# A nanobody against an ABM domain-containing protein

A glutamine just beyond a helix marks this site on the target, an ABM domain-containing protein from leotiomyceta. The nanobody's CDR1 and CDR3 loops meet at that residue.

Target sequence: MGYVQRDAEGFVIGLEVPEDEFCVYGTIHAYPEHADALEAVYAQTNQLAKSEPGTLQYCISRDPDDATLFHMFEQYAGRAAFEQHNAQPIIQKLIQDQLFKGVKAVIVKPIPAPASAAR

Starting binder: QLQLQESGPGLVKPSETLSLTCTVSGGFFLFGVFAYSWIRQPPGKGLEWIGHITDFETTDYNPSLENRVTISVDTSKNQFSLKLSSVTAADTAVYYCARIRLLRGEKPKLDYRGQGTLVTVSS

Every structure and outcome here comes from computational prediction and assessment of the interface, not from measurement. Numbering is sequential along each chain rather than by an antibody scheme. Each round is compared with the reference, the best design so far.

## The hydrophobic patch and neighbouring helix

Round 1. Relative to the starting binder, Phe31Tyr with Asp55Asn is predicted to bind better. In CDR1, the new tyrosine keeps the phenylalanine's contacts with target Leu15 and Val103 but loses Val12, while binder Val33 loses target Ile95. Neither residue at CDR2 position 55 makes a lasting contact. The contacts do not explain the gain. Both swaps enter the reference.

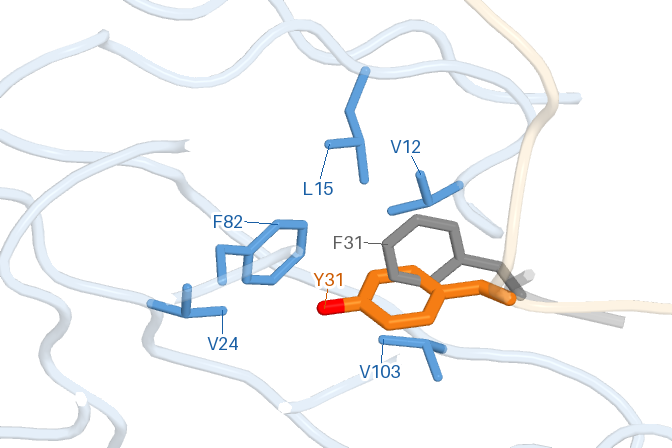
Phe31Tyr, with the old side chain in gray, the new in orange, and target residues including Val12, Leu15 and Val103 in blue. Each close-up shows one of several predicted models, with close polar atoms joined by dashes; the text counts only contacts that most of the models share.

Round 2. With Val33Gln and Phe56Gln, the binder is expected to bind much less tightly. In the reference, CDR1's Val33 rests against target Gln98, and CDR2's Phe56 lies along target helix residues Gln92, Ile95 and Gln96. The variant cannot be placed reliably, perhaps because polar amides cover this surface poorly. The reference stays.

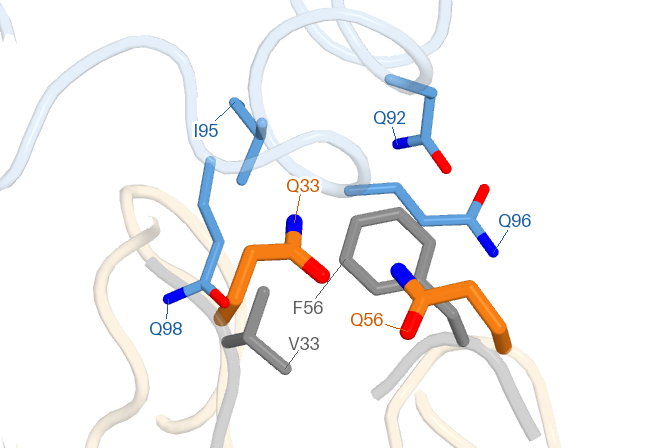
Phe56Gln and Val33Gln, laid onto the earlier design's pose, with target Gln92, Ile95, Gln96 and Gln98.

Round 3. For Phe29Tyr, Phe56Leu and Asp111Thr, the prediction is reduced binding. CDR1 position 29 trades target Gly14 for Leu15 and adds a hydrogen bond to the target's Val12 backbone. The smaller Leu56 loses target Gln92, and Thr111 in CDR3 gives up a faint contact with target Ile13. Lost helix coverage may outweigh the new bond, and none of the swaps is kept.

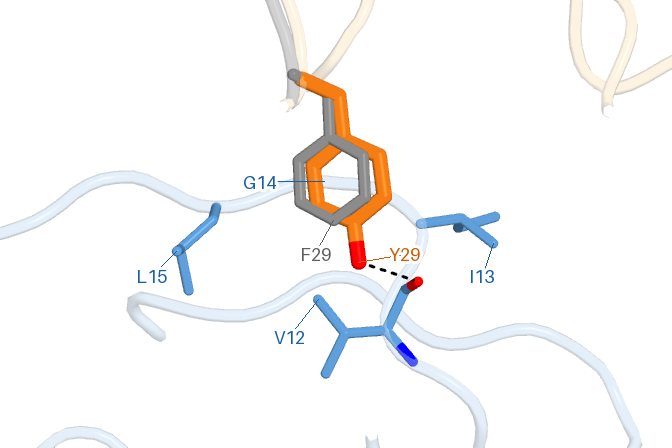
Phe29Tyr with target Val12, Ile13, Gly14 and Leu15.

Round 4. Relative to the reference, Val33Phe with Tyr112Asn is predicted to bind far worse. Binder position 33 still meets target Gln98, but CDR3 position 112, formerly hydrogen-bonded to target Gln5, falls out of steady contact. Added bulk at 33 or the missing ring at 112 could be responsible. Both are dropped.

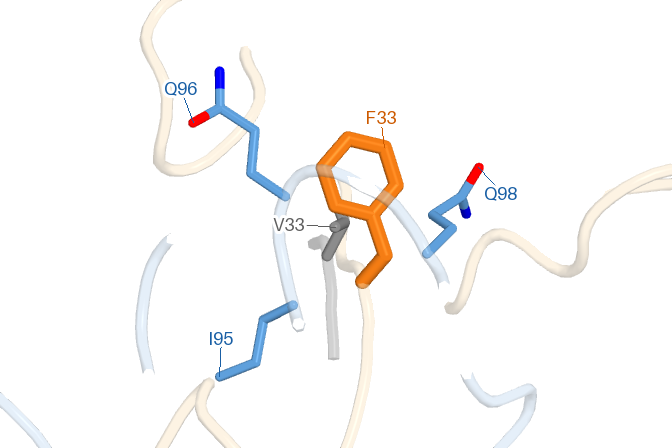
Val33Phe with target Ile95, Gln96 and Gln98.

## CDR3 and the target's loops

Round 5. With Phe56Gln, Arg101Phe and Leu103Gln, much weaker binding is expected. The swaps remove the ring on the target helix, the charge that pairs with target Asp7, and a leucine grazing target Tyr31, Gln98 and Lys101. No dependable placement emerges, so the new contacts are unknown. The reference stands.

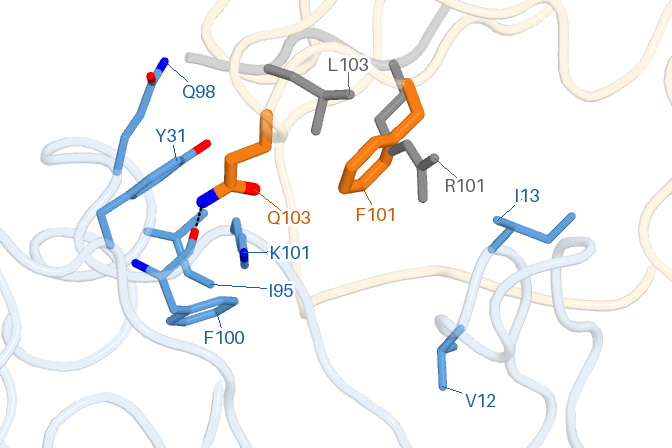
Leu103Gln and Arg101Phe with target residues including Ile13, Tyr31, Gln98 and Lys101.

Round 6. For Arg99His, Leu103Tyr and Lys107Pro, the prediction is greatly enhanced binding. Within CDR3, His99 loses the arginine's hydrogen bond to the target's Ile13 backbone, Tyr103 settles against target Lys101, and position 107 remains without steady contact. Binder Phe28 also gains contacts with target Leu15, Val17 and Phe82. That nonpolar burial may explain the gain, though no single swap can be credited. All three carry forward.

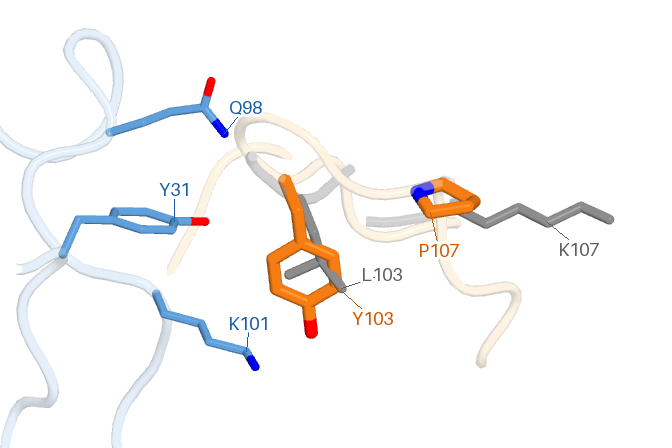
Leu103Tyr and Lys107Pro with target Tyr31, Gln98 and Lys101.

## CDR1 and the target's strands

Round 7. Against the reference, Leu30Val with Tyr103Leu is predicted to bind better. The shorter Val30 keeps target Phe82 and Asn86 but releases Leu15, and the restored Leu103 returns to glancing contacts. Binder framework residue Gln1 gains a hydrogen bond to target Gln5, which may help. Both swaps are kept, so Tyr103 appears unnecessary for holding the previous gain.

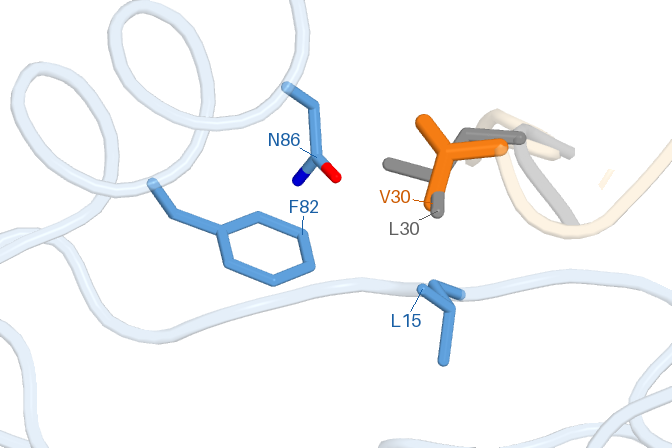
Leu30Val with target Leu15, Phe82 and Asn86.

Round 8. With Tyr31Ile and Val33Tyr, the binder is expected to bind less tightly. Ile31 retains target Leu15, Phe100 and Val103 but loses Val12, while Tyr33 exchanges target Ile95 for Gln96. The backbone hydrogen bond with target Leu15 moves from binder Phe28 to Phe29, suggesting that CDR1 shifts to accommodate the new shapes. Neither swap is kept.

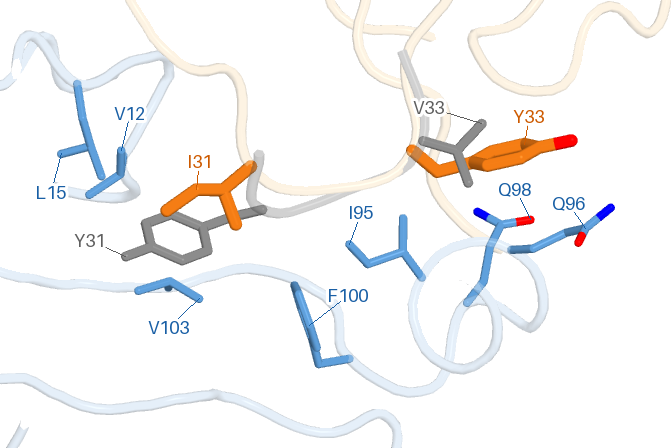
Tyr31Ile and Val33Tyr with target residues including Leu15, Ile95, Gln98 and Phe100.

Round 9. For Val33Leu and Tyr112Phe, the prediction is little change in binding. Leu33 keeps target Gln98 but loses Ile95. Phe112 cannot hydrogen-bond to target Gln5, yet its ring lies against both Gln5 and Ile13. Taken with round 4, this suggests that the ring matters more than the hydroxyl. The reference is unchanged.

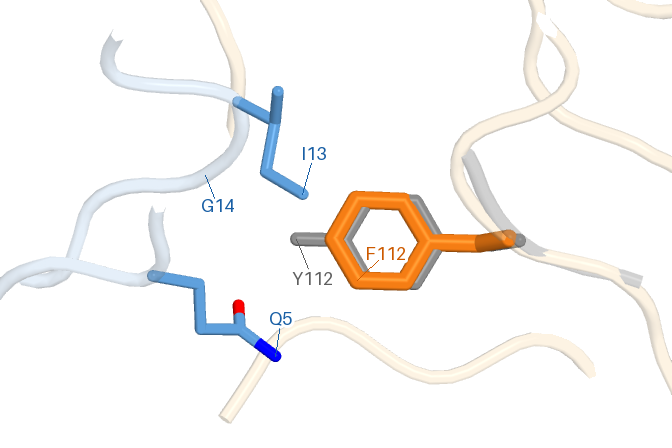
Tyr112Phe with target Gln5, Ile13 and Gly14.

Round 10. Relative to the reference, Tyr31Asp with Arg104Thr is predicted to bind far worse. Binder Tyr31 sits among nonpolar residues, where burying a carboxylate should be costly. Arg104 in CDR3 lies against target Tyr31, His34 and Gln98 and hydrogen-bonds to the target backbone at Asp97 and Gln98, a reach that threonine lacks. The variant has no reliable placement to confirm either explanation and is set aside.

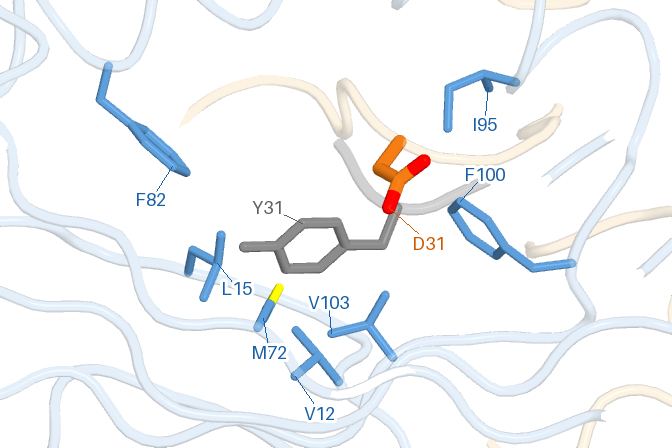
Tyr31Asp, laid onto the earlier design's pose, with target residues including Val12, Leu15, Phe100 and Val103.

## Around target His34 and Gln98

Round 11. With Leu102Ile, Arg104Lys and Asp111Asn, the binder is expected to bind much less tightly. Ile102 preserves a backbone hydrogen bond to target Gln98, and Asn111 still touches target Ile13. Lys104 gains a hydrogen bond to target His34 but loses those to the Asp97 and Gln98 backbone. Positive charge alone may not replace arginine's branched set of donors, though the other swaps could contribute. All are dropped.

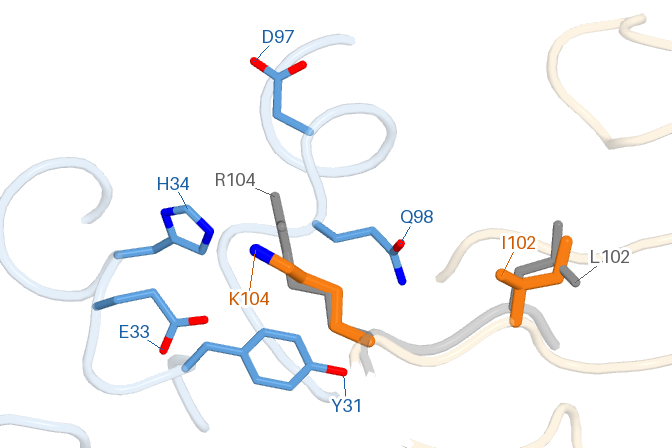
Arg104Lys and Leu102Ile with target Tyr31, Glu33, His34, Asp97 and Gln98.

Round 12. For Phe29Asp and Arg104Ile, the prediction is sharply reduced binding. Asp29 gives up the ring's contacts with target Val12 and Ile13. Ile104 still meets target Tyr31 and Gln98 but loses His34 and the bonds to the Asp97 and Gln98 backbone. Both losses plausibly matter, and the reference stays.

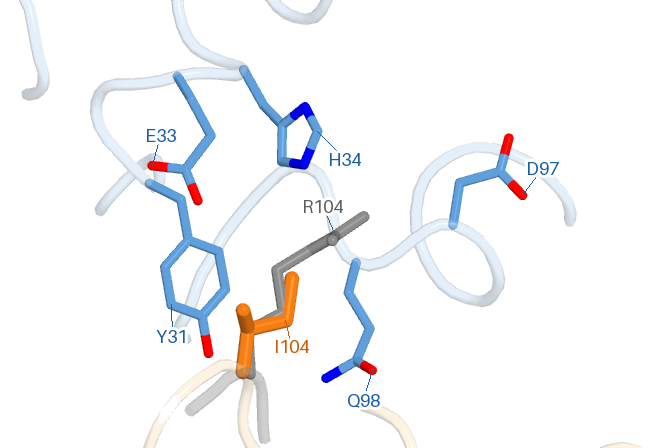
Arg104Ile with target Tyr31, Glu33, His34, Asp97 and Gln98.

Round 13. Against the reference, the combination of Phe56Asn, Arg101Trp and Arg104Lys is predicted to bind far worse. It removes the ring on the target helix, the partner for target Asp7 and the guanidinium beside target Gln98. The variant's position is too uncertain to reveal replacement contacts, and it is not kept.

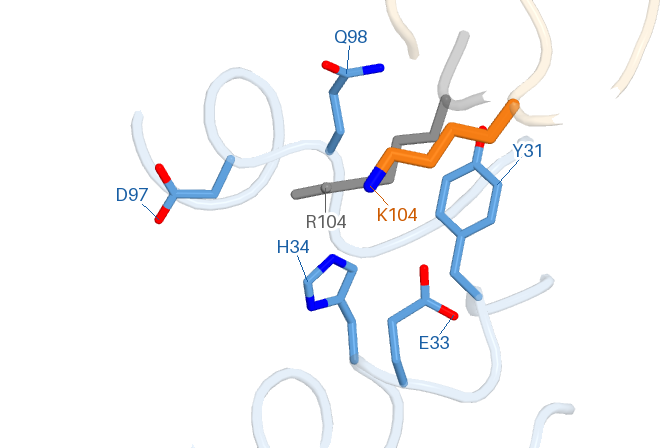
Arg104Lys with target Tyr31, Glu33, His34, Asp97 and Gln98.

## Target Leu15 and the wider interface

Round 14. With Tyr31Phe, Arg104Glu and Asp111Gln, much weaker binding is expected. Binder positions 31 and 111 keep their partners. Glu104 hydrogen-bonds to target His34 but loses arginine's bonds to the target backbone and brings negative charge near target Glu33, making it the likeliest cause. The reference holds.

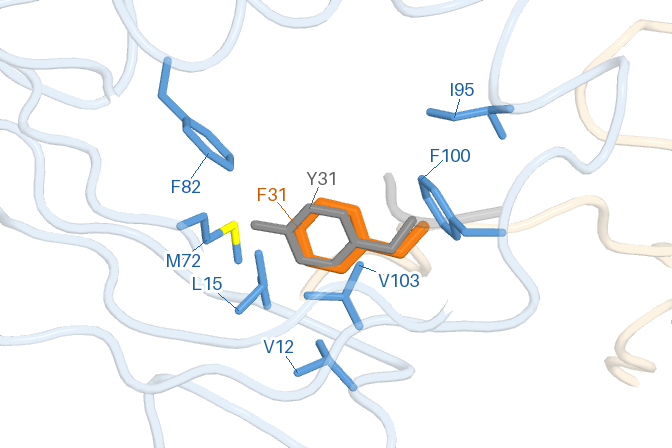
Tyr31Phe with target residues including Val12, Leu15, Phe100 and Val103.

Round 15. For Phe28Asn, Phe56Leu and Leu103Met, the prediction is greatly reduced binding. Asn28 keeps the backbone hydrogen bond with target Leu15 but loses the ring's contacts with Leu15, Val17 and Phe82. Leu56 retains only target Gln96, and Met103 touches as lightly as leucine does. Lost nonpolar contact is the likely cost, and none of the swaps is kept.

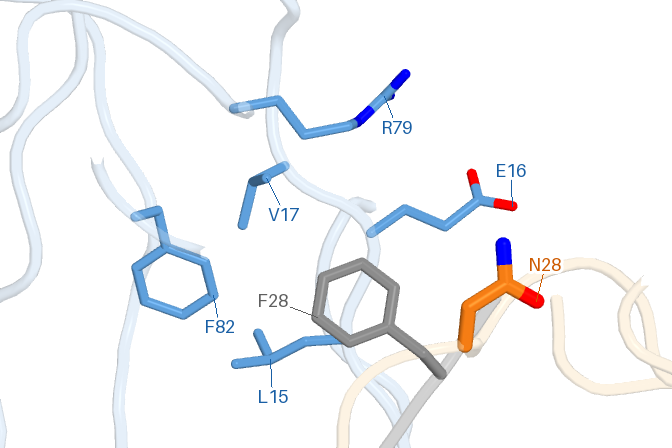
Phe28Asn with target Leu15, Glu16, Val17, Arg79 and Phe82.

## The whole interface

The round 7 design ranks highest and is predicted to bind far better than the start, with a confidently modelled interface. It carries Leu30Val, Phe31Tyr, Asp55Asn, Arg99His and Lys107Pro.

Final binder: QLQLQESGPGLVKPSETLSLTCTVSGGFFVYGVFAYSWIRQPPGKGLEWIGHITNFETTDYNPSLENRVTISVDTSKNQFSLKLSSVTAADTAVYYCAHIRLLRGEPPKLDYRGQGTLVTVSS

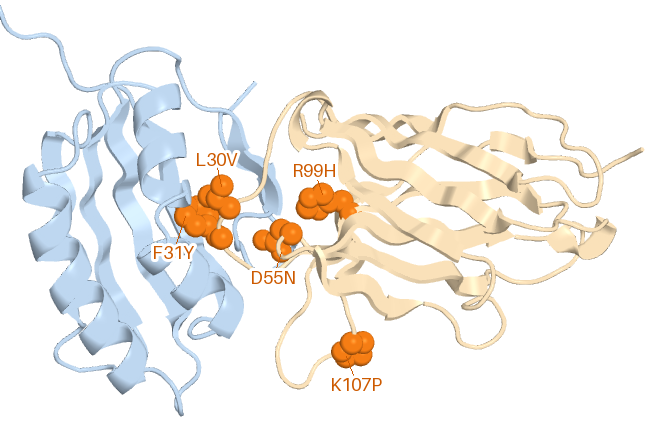
The final complex, with the target in pale blue, the binder in pale orange, and side chains that differ from the start as orange spheres.

Because every round combines swaps, preferences at single positions are inferences. The predictions favor binder aromatics at 28, 29 and 31 over the nonpolar surface around target Val12 and Leu15, with valine at 30 and a modest aliphatic side chain at 33. They also favor binder Phe56 along the target helix.

In CDR3, they favor Arg101 opposite target Asp7, Arg104 reaching the target backbone at Asp97 and Gln98, and a ring at 112 beside target Gln5. They argue against small polar or acidic replacements for the interface aromatics, leucine at 56, a bulky ring at 33, and replacing either arginine, even with lysine at 104.